Interviewer: The target is a thioredoxin-dependent peroxiredoxin from Babesia: MEGTTIPTEVLDAKLLTESKEETSLSKLLSNLPSGYKGIVTFLFPAVNTPFCTKQACSFGLYNPFFKDLGYEVYGLTGGASEKAKSWVEKNKLSFTVLLDPQWTVIKHLQCTWMYFIVNRSHLVISRDGKILAIERGVSAKESAERMLEIVKALPPTAE

The starting minibinder is: SEKEIRHRENMRMYRMYRGAAITLAAMIEKTTDKDEKRQLTNALADALDLMAHVVKVDAKDQQ

Predicted structure:
Amino acid sequence: MEGTTIPTEVLDAKLLTESKEETSLSKLLSNLPSGYKGIVTFLFPAVNTPFCTKQACSFGLYNPFFKDLGYEVYGLTGGASEKAKSWVEKNKLSFTVLLDPQWTVIKHLQCTWMYFIVNRSHLVISRDGKILAIERGVSAKESAERMLEIVKALPPTAE
Amino acid sequence: SEKEIRHRENMRMYRMYRGAAITLAAMIEKTTDKDEKRQLTNALADALDLMAHVVKVDAKDQQ
């Protein structure tokens, strides 16, 4: 999967922000600030769990380093939880949490266990929609630091 | 009732996570690859965390 471009129908698939605003990967990529190289996304099974909160807060802590390297950070989970906004606010997350109500993006990434359980993962997507790196079955506490190591090791132009 | 509906949904979610945990435990036993075993072990820990979380949510829903 690394080195492949995400198909247009997946890039355009409906996502919701934690505030229930509609968006898509294609919209997020096209709206990247000038000079940004792509997005970093972590995938988690459910809002409000201790492990998911630990991972999300770690990405919040490291968010300035990702921005300095030219990457916007997003969280991603399946479904359409009504508690996502309060979870983001309670934990003062500095990034947007995306919801995948149709599971189109998460299923394409092959980041599921049986039925609709998200396999905790992280990935980096270039601004042209290419998957530059993806790791599945990651540790909640180590995910953000590992993702930063991966991004630092990418070529100077991760296009 | 609303309490009954929420309890049934919580128990459905609990059983789903438990099923995932059982499957993951069996896969861990069969794998010899170090990296794959680590990934499956992380996923098992997540399934157990989700099970515990659903129990707490259900207890709150039923008070």

Where do they meet?

Designer: Mostly on the target's loops. Binder helix 1 lies against target W113 and I117. Helix 2 runs from target G137, past W113 and R120, to the stretch from P45 to F51. Every structure and outcome here is computed, with nothing measured.

Interviewer: What's the binding outcome of D46N in the binder?

Designer: A large predicted reduction. D46, on helix 2, forms a salt bridge with target R120. Asparagine keeps a hydrogen bond there but has no charge, and binder M16 also loses target I117. Since the side chains are similar in size, I infer that the charge matters.

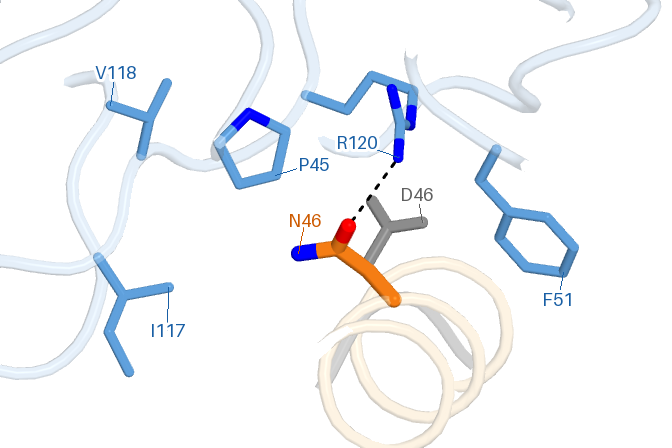
D46N near target R120 and P45, with the old side chain gray, the new one orange and target residues blue. Only one of the repeated predictions is pictured each time, with dashes for its possible hydrogen bonds; the description keeps to bonds found in a majority of the models.

Interviewer: Is binding impaired by M16A, Q39Y and L50M together?

Designer: Yes, severely, in the prediction. These binder positions originally touch target I117, G137 and P45, respectively. The candidate can't be placed reliably, so I have no new contacts to read and can't blame any one change.

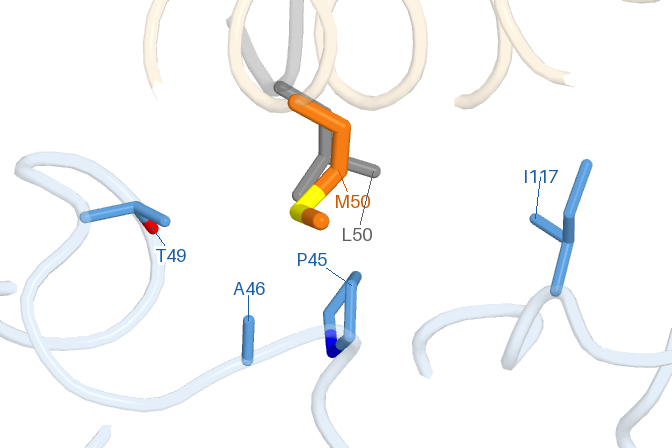
L50M beside target P45, A46, T49 and I117.

Interviewer: Do A20G, N42S and A45L improve complementarity?

Designer: No, predicted binding worsens sharply. Binder N42 originally hydrogen-bonds to the backbone of target G137, while the alanines only graze the target. Serine may be too short for that bond, and glycine can loosen a helix, but without a dependable model of the complex those are guesses.

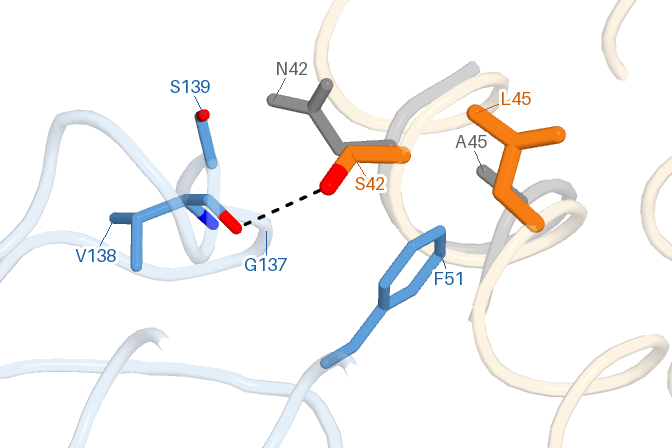
N42S and A45L with target F51, G137, V138 and S139.

Interviewer: Help me understand how Q39Y, A45N and H53T affect recognition.

Designer: Predicted recognition suffers. Binder Y39 gains a hydrogen bond to target N119 and contact with R136, while N45 still just brushes target F51. But T53 keeps only T49 of the histidine's target partners, losing N48, and binder L40 leaves target W113. Those losses may outweigh the new bond.

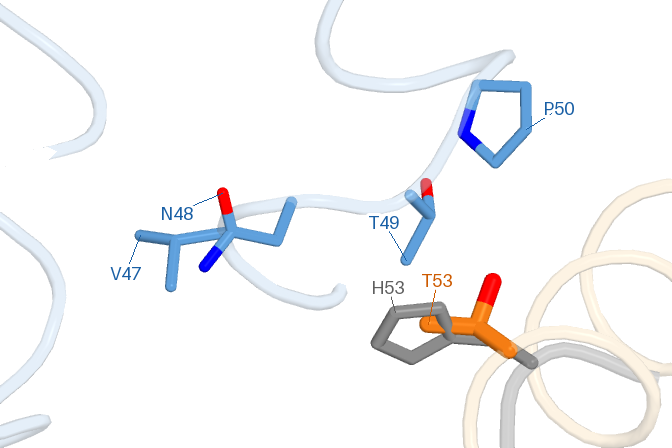
H53T beside target N48, T49 and P50.

Interviewer: If we make Y17E, do we lose affinity?

Designer: Yes, predicted affinity falls. Both side chains reach from helix 1 to target I117, so the contacts alone don't explain it. An aromatic ring is probably a better neighbor for isoleucine than a charged carboxylate.

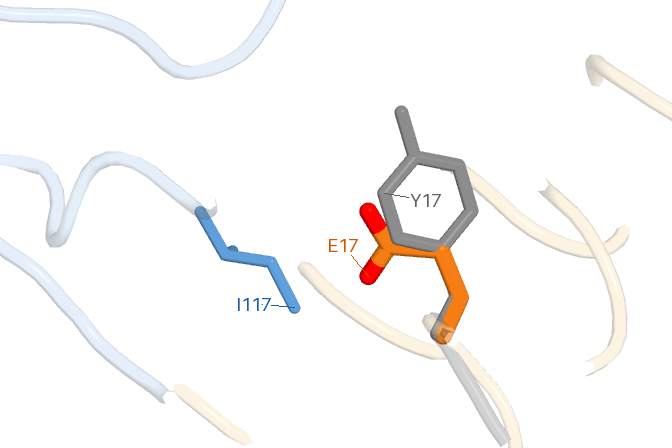
Y17E next to target I117.

Interviewer: Claim: a candidate with A20V, T23L and D46F binds about as well as the running best. True or false?

Designer: False; it's predicted to bind far worse, and its placement is uncertain. Binder A20 and T23, both near target M114, become bulkier, and phenylalanine can't form the salt bridge to target R120. That loss fits D46N, though the changes aren't separated here.

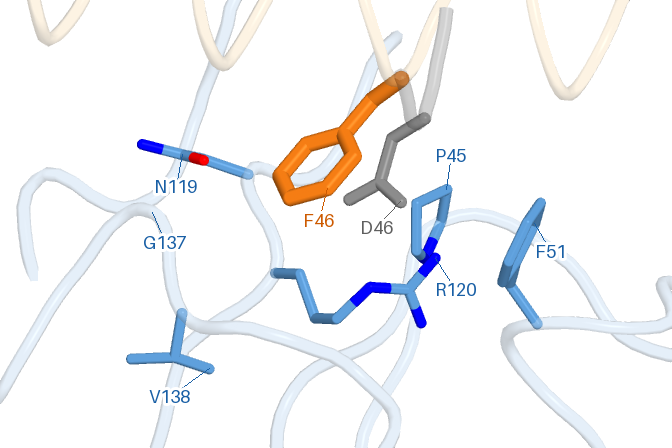
D46F among target P45, F51, R120 and V138.

Interviewer: What does M16L do to binding?

Designer: No meaningful shift is predicted. Leucine rests against target I117 as methionine does, one hydrophobic side chain apparently standing in for another. The starting design remains the running best.

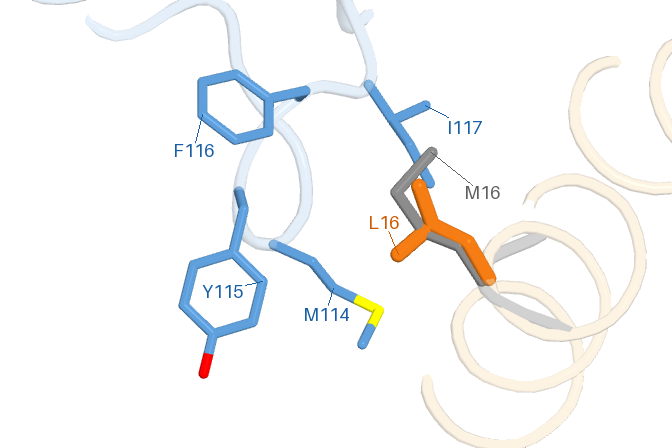
M16L near target M114, F116 and I117.

Interviewer: Does Q39D impair binding?

Designer: Yes, according to the prediction. Aspartate keeps glutamine's contact with target G137, so no lost partner explains it. A shorter, charged side chain may be harder to accommodate against that loop.

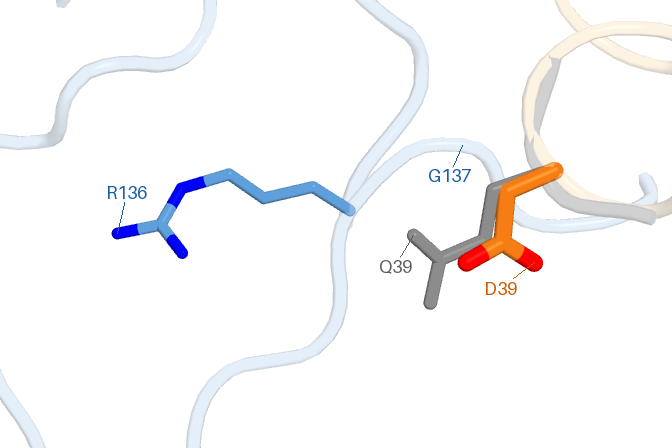
Q39D beside target R136 and G137.

Interviewer: Does D49E improve the fit at the interface?

Designer: Yes, predicted binding improves. Binder D49 already hydrogen-bonds to target T49 and touches F51. Glutamate keeps both, nestles against T49 and P50, and adds a hydrogen bond to the backbone of F51. Binder M16 also picks up target F116. The extra methylene seems to bring the carboxylate within reach of that backbone. This becomes the running best.

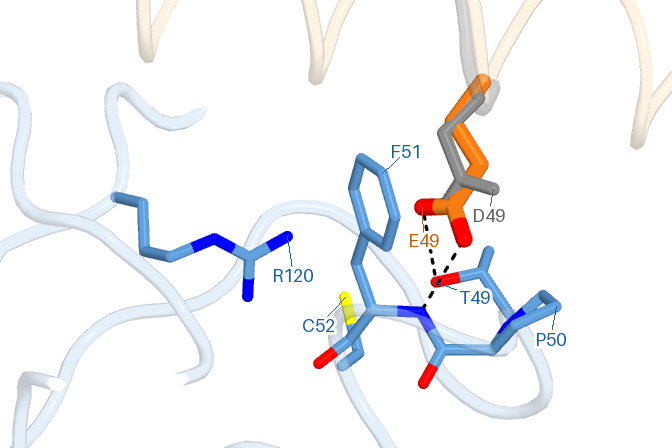
D49E with target T49, P50, F51 and C52.

Interviewer: I wonder how E49K affects recognition.

Designer: It suffers badly in the prediction. Lysine still touches target F51, but the hydrogen bonds and the contact with P50 disappear, and binder H53 loses target N48. Lysine has length but can't accept hydrogen bonds, which this spot appears to need. E49 stays.

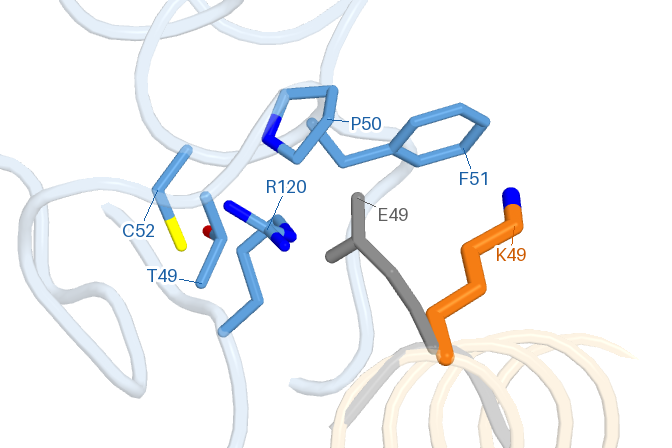
E49K with target T49, P50, F51 and C52.

Interviewer: Do we lose affinity with M16R, I22K and A43G?

Designer: No, we're predicted to gain it. Binder R16 keeps target F116 but gives up I117, and position 22 has no stable partner before or after. G43 only skims target W113, where alanine sat against it. Meanwhile, binder Y17 gains target F116, and binder T23 and L24 settle against M114. Removing the methyl at 43 might let helix 1 sit closer, but no change is isolated. All three enter the running best.

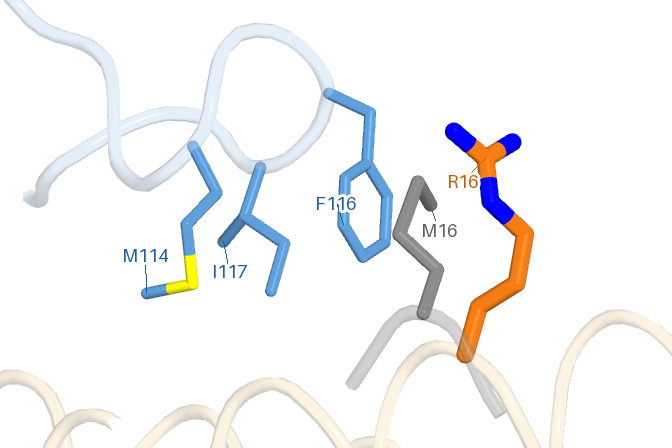
M16R near target M114, F116 and I117.

Interviewer: True or false: reversing one of those, with R16M, leaves binding about equal.

Designer: True, as modelled. Either side chain lies against target F116. Arginine therefore seems unnecessary for the previous gain, which points toward I22K, A43G or both. The running best keeps R16.

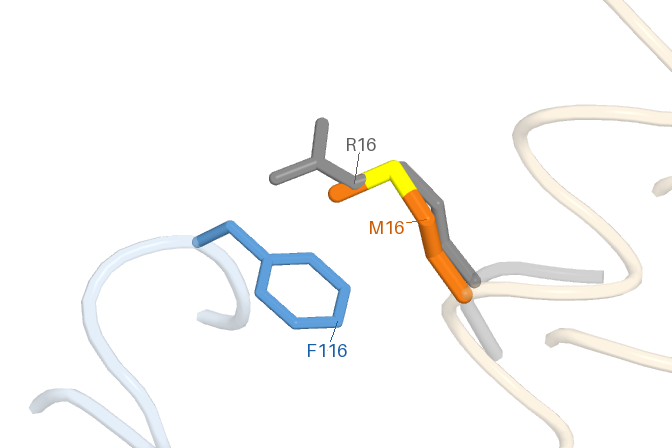
R16M beside target F116.

Interviewer: What's the outcome of R16E, T23F and A45E?

Designer: A reduction in predicted binding. Binder E16 leaves target F116 and only grazes I117. F23 retains target M114, and E45 remains at the fringe of target F51. Elsewhere, binder Y17 loses F116, and binder A20 and L24 lose M114. Helix 1 seems less well seated, perhaps from the new charge or the bulky ring.

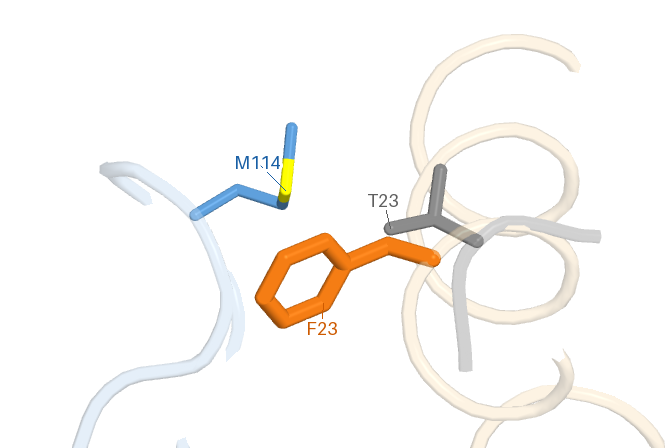
T23F next to target M114.

Interviewer: Is binding impaired by L40W, N42Q and H53L?

Designer: Yes, heavily, by prediction. These helix 2 positions previously meet target W113, the G137 backbone, and N48 and T49, respectively. No trustworthy arrangement emerges for the candidate. Crowding at W113 or disturbed polar contacts are plausible causes, but I can't distinguish them.

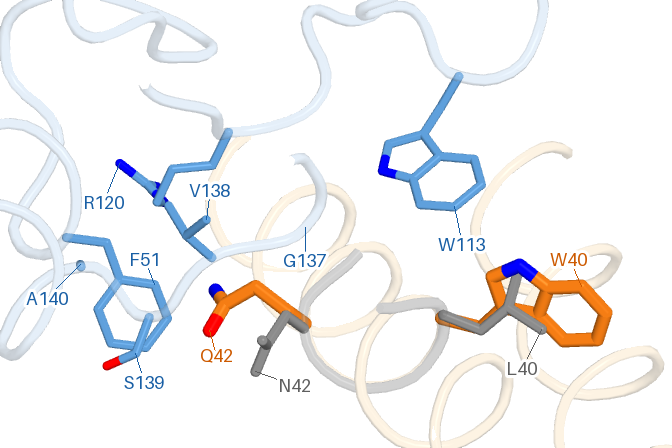
N42Q and L40W with target W113, G137, V138 and S139.

Interviewer: Do R16H, Y17A and L40T make the surfaces more complementary?

Designer: No, computed binding worsens. Binder H16 touches target F116 and I117, but A17 loses F116 and hardly reaches I117, and T40 makes only glancing contact with target W113. Binder A20 and L24 also lose target M114, and binder L50 loses P45. Shrinking the side chains at 17 and 40 probably leaves hydrophobic surface uncovered, though the blame can't be divided.

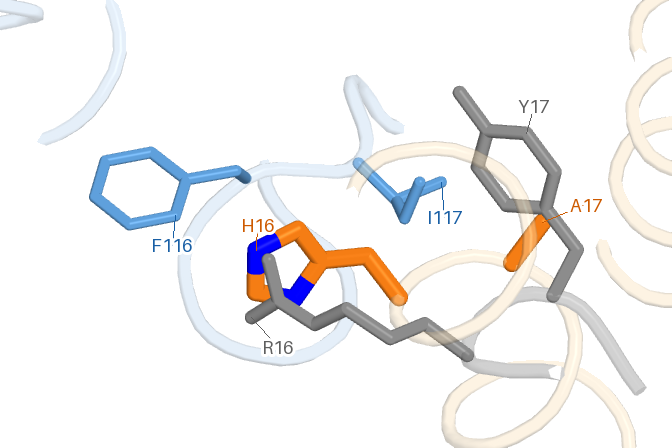
R16H and Y17A beside target F116 and I117.

Interviewer: Could you explain the effect of R38K on recognition?

Designer: It looks essentially the same in the prediction. Arginine brushes target G137 from helix 2, and lysine brushes G137 and E142. This looks like an edge position that tolerates either positive side chain. R38 stays.

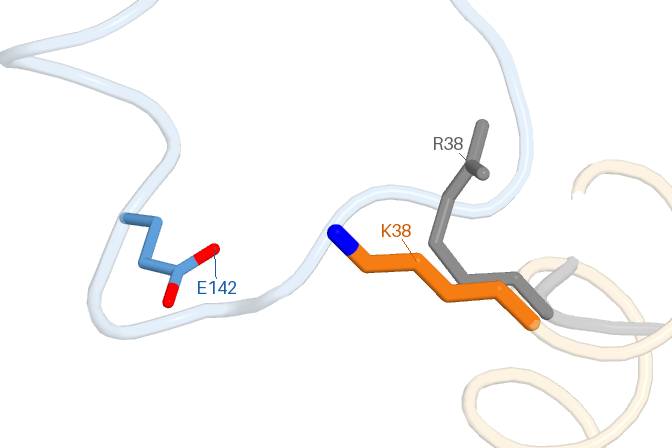
R38K near target E142.

Interviewer: Which design is best overall?

Designer: The one carrying M16R, I22K, A43G and D49E. It's predicted to bind far better than the start, with a confidently modelled interface. Its sequence is: SEKEIRHRENMRMYRRYRGAAKTLAAMIEKTTDKDEKRQLTNGLADALELMAHVVKVDAKDQQ

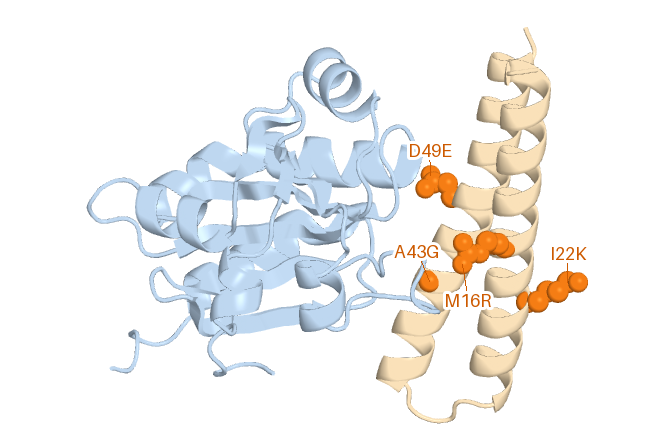
The final complex, with the target pale blue, the binder pale orange and side chains that differ from the start as orange spheres.

Interviewer: So what does this target want from a binder?

Designer: The predictions favor two acidic anchors on helix 2: aspartate at 46 to pair with target R120, and glutamate at 49 to reach target T49 and the F51 backbone. They also favor covering the target's hydrophobic loop, with binder Y17 against F116 and I117, A20, T23 and L24 against M114, and L24 and L40 against W113.

Binder N42 at target G137, L50 at P45 and H53 at N48 and T49 look worth keeping, as does the K22 and G43 pair, although all that evidence comes from combined changes. Position 16 accepts methionine, leucine or arginine in the settings tried, and 38 takes arginine or lysine.

The predictions argue against removing the charge at 46, reversing it at 49, or placing glutamate at 17 or aspartate at 39.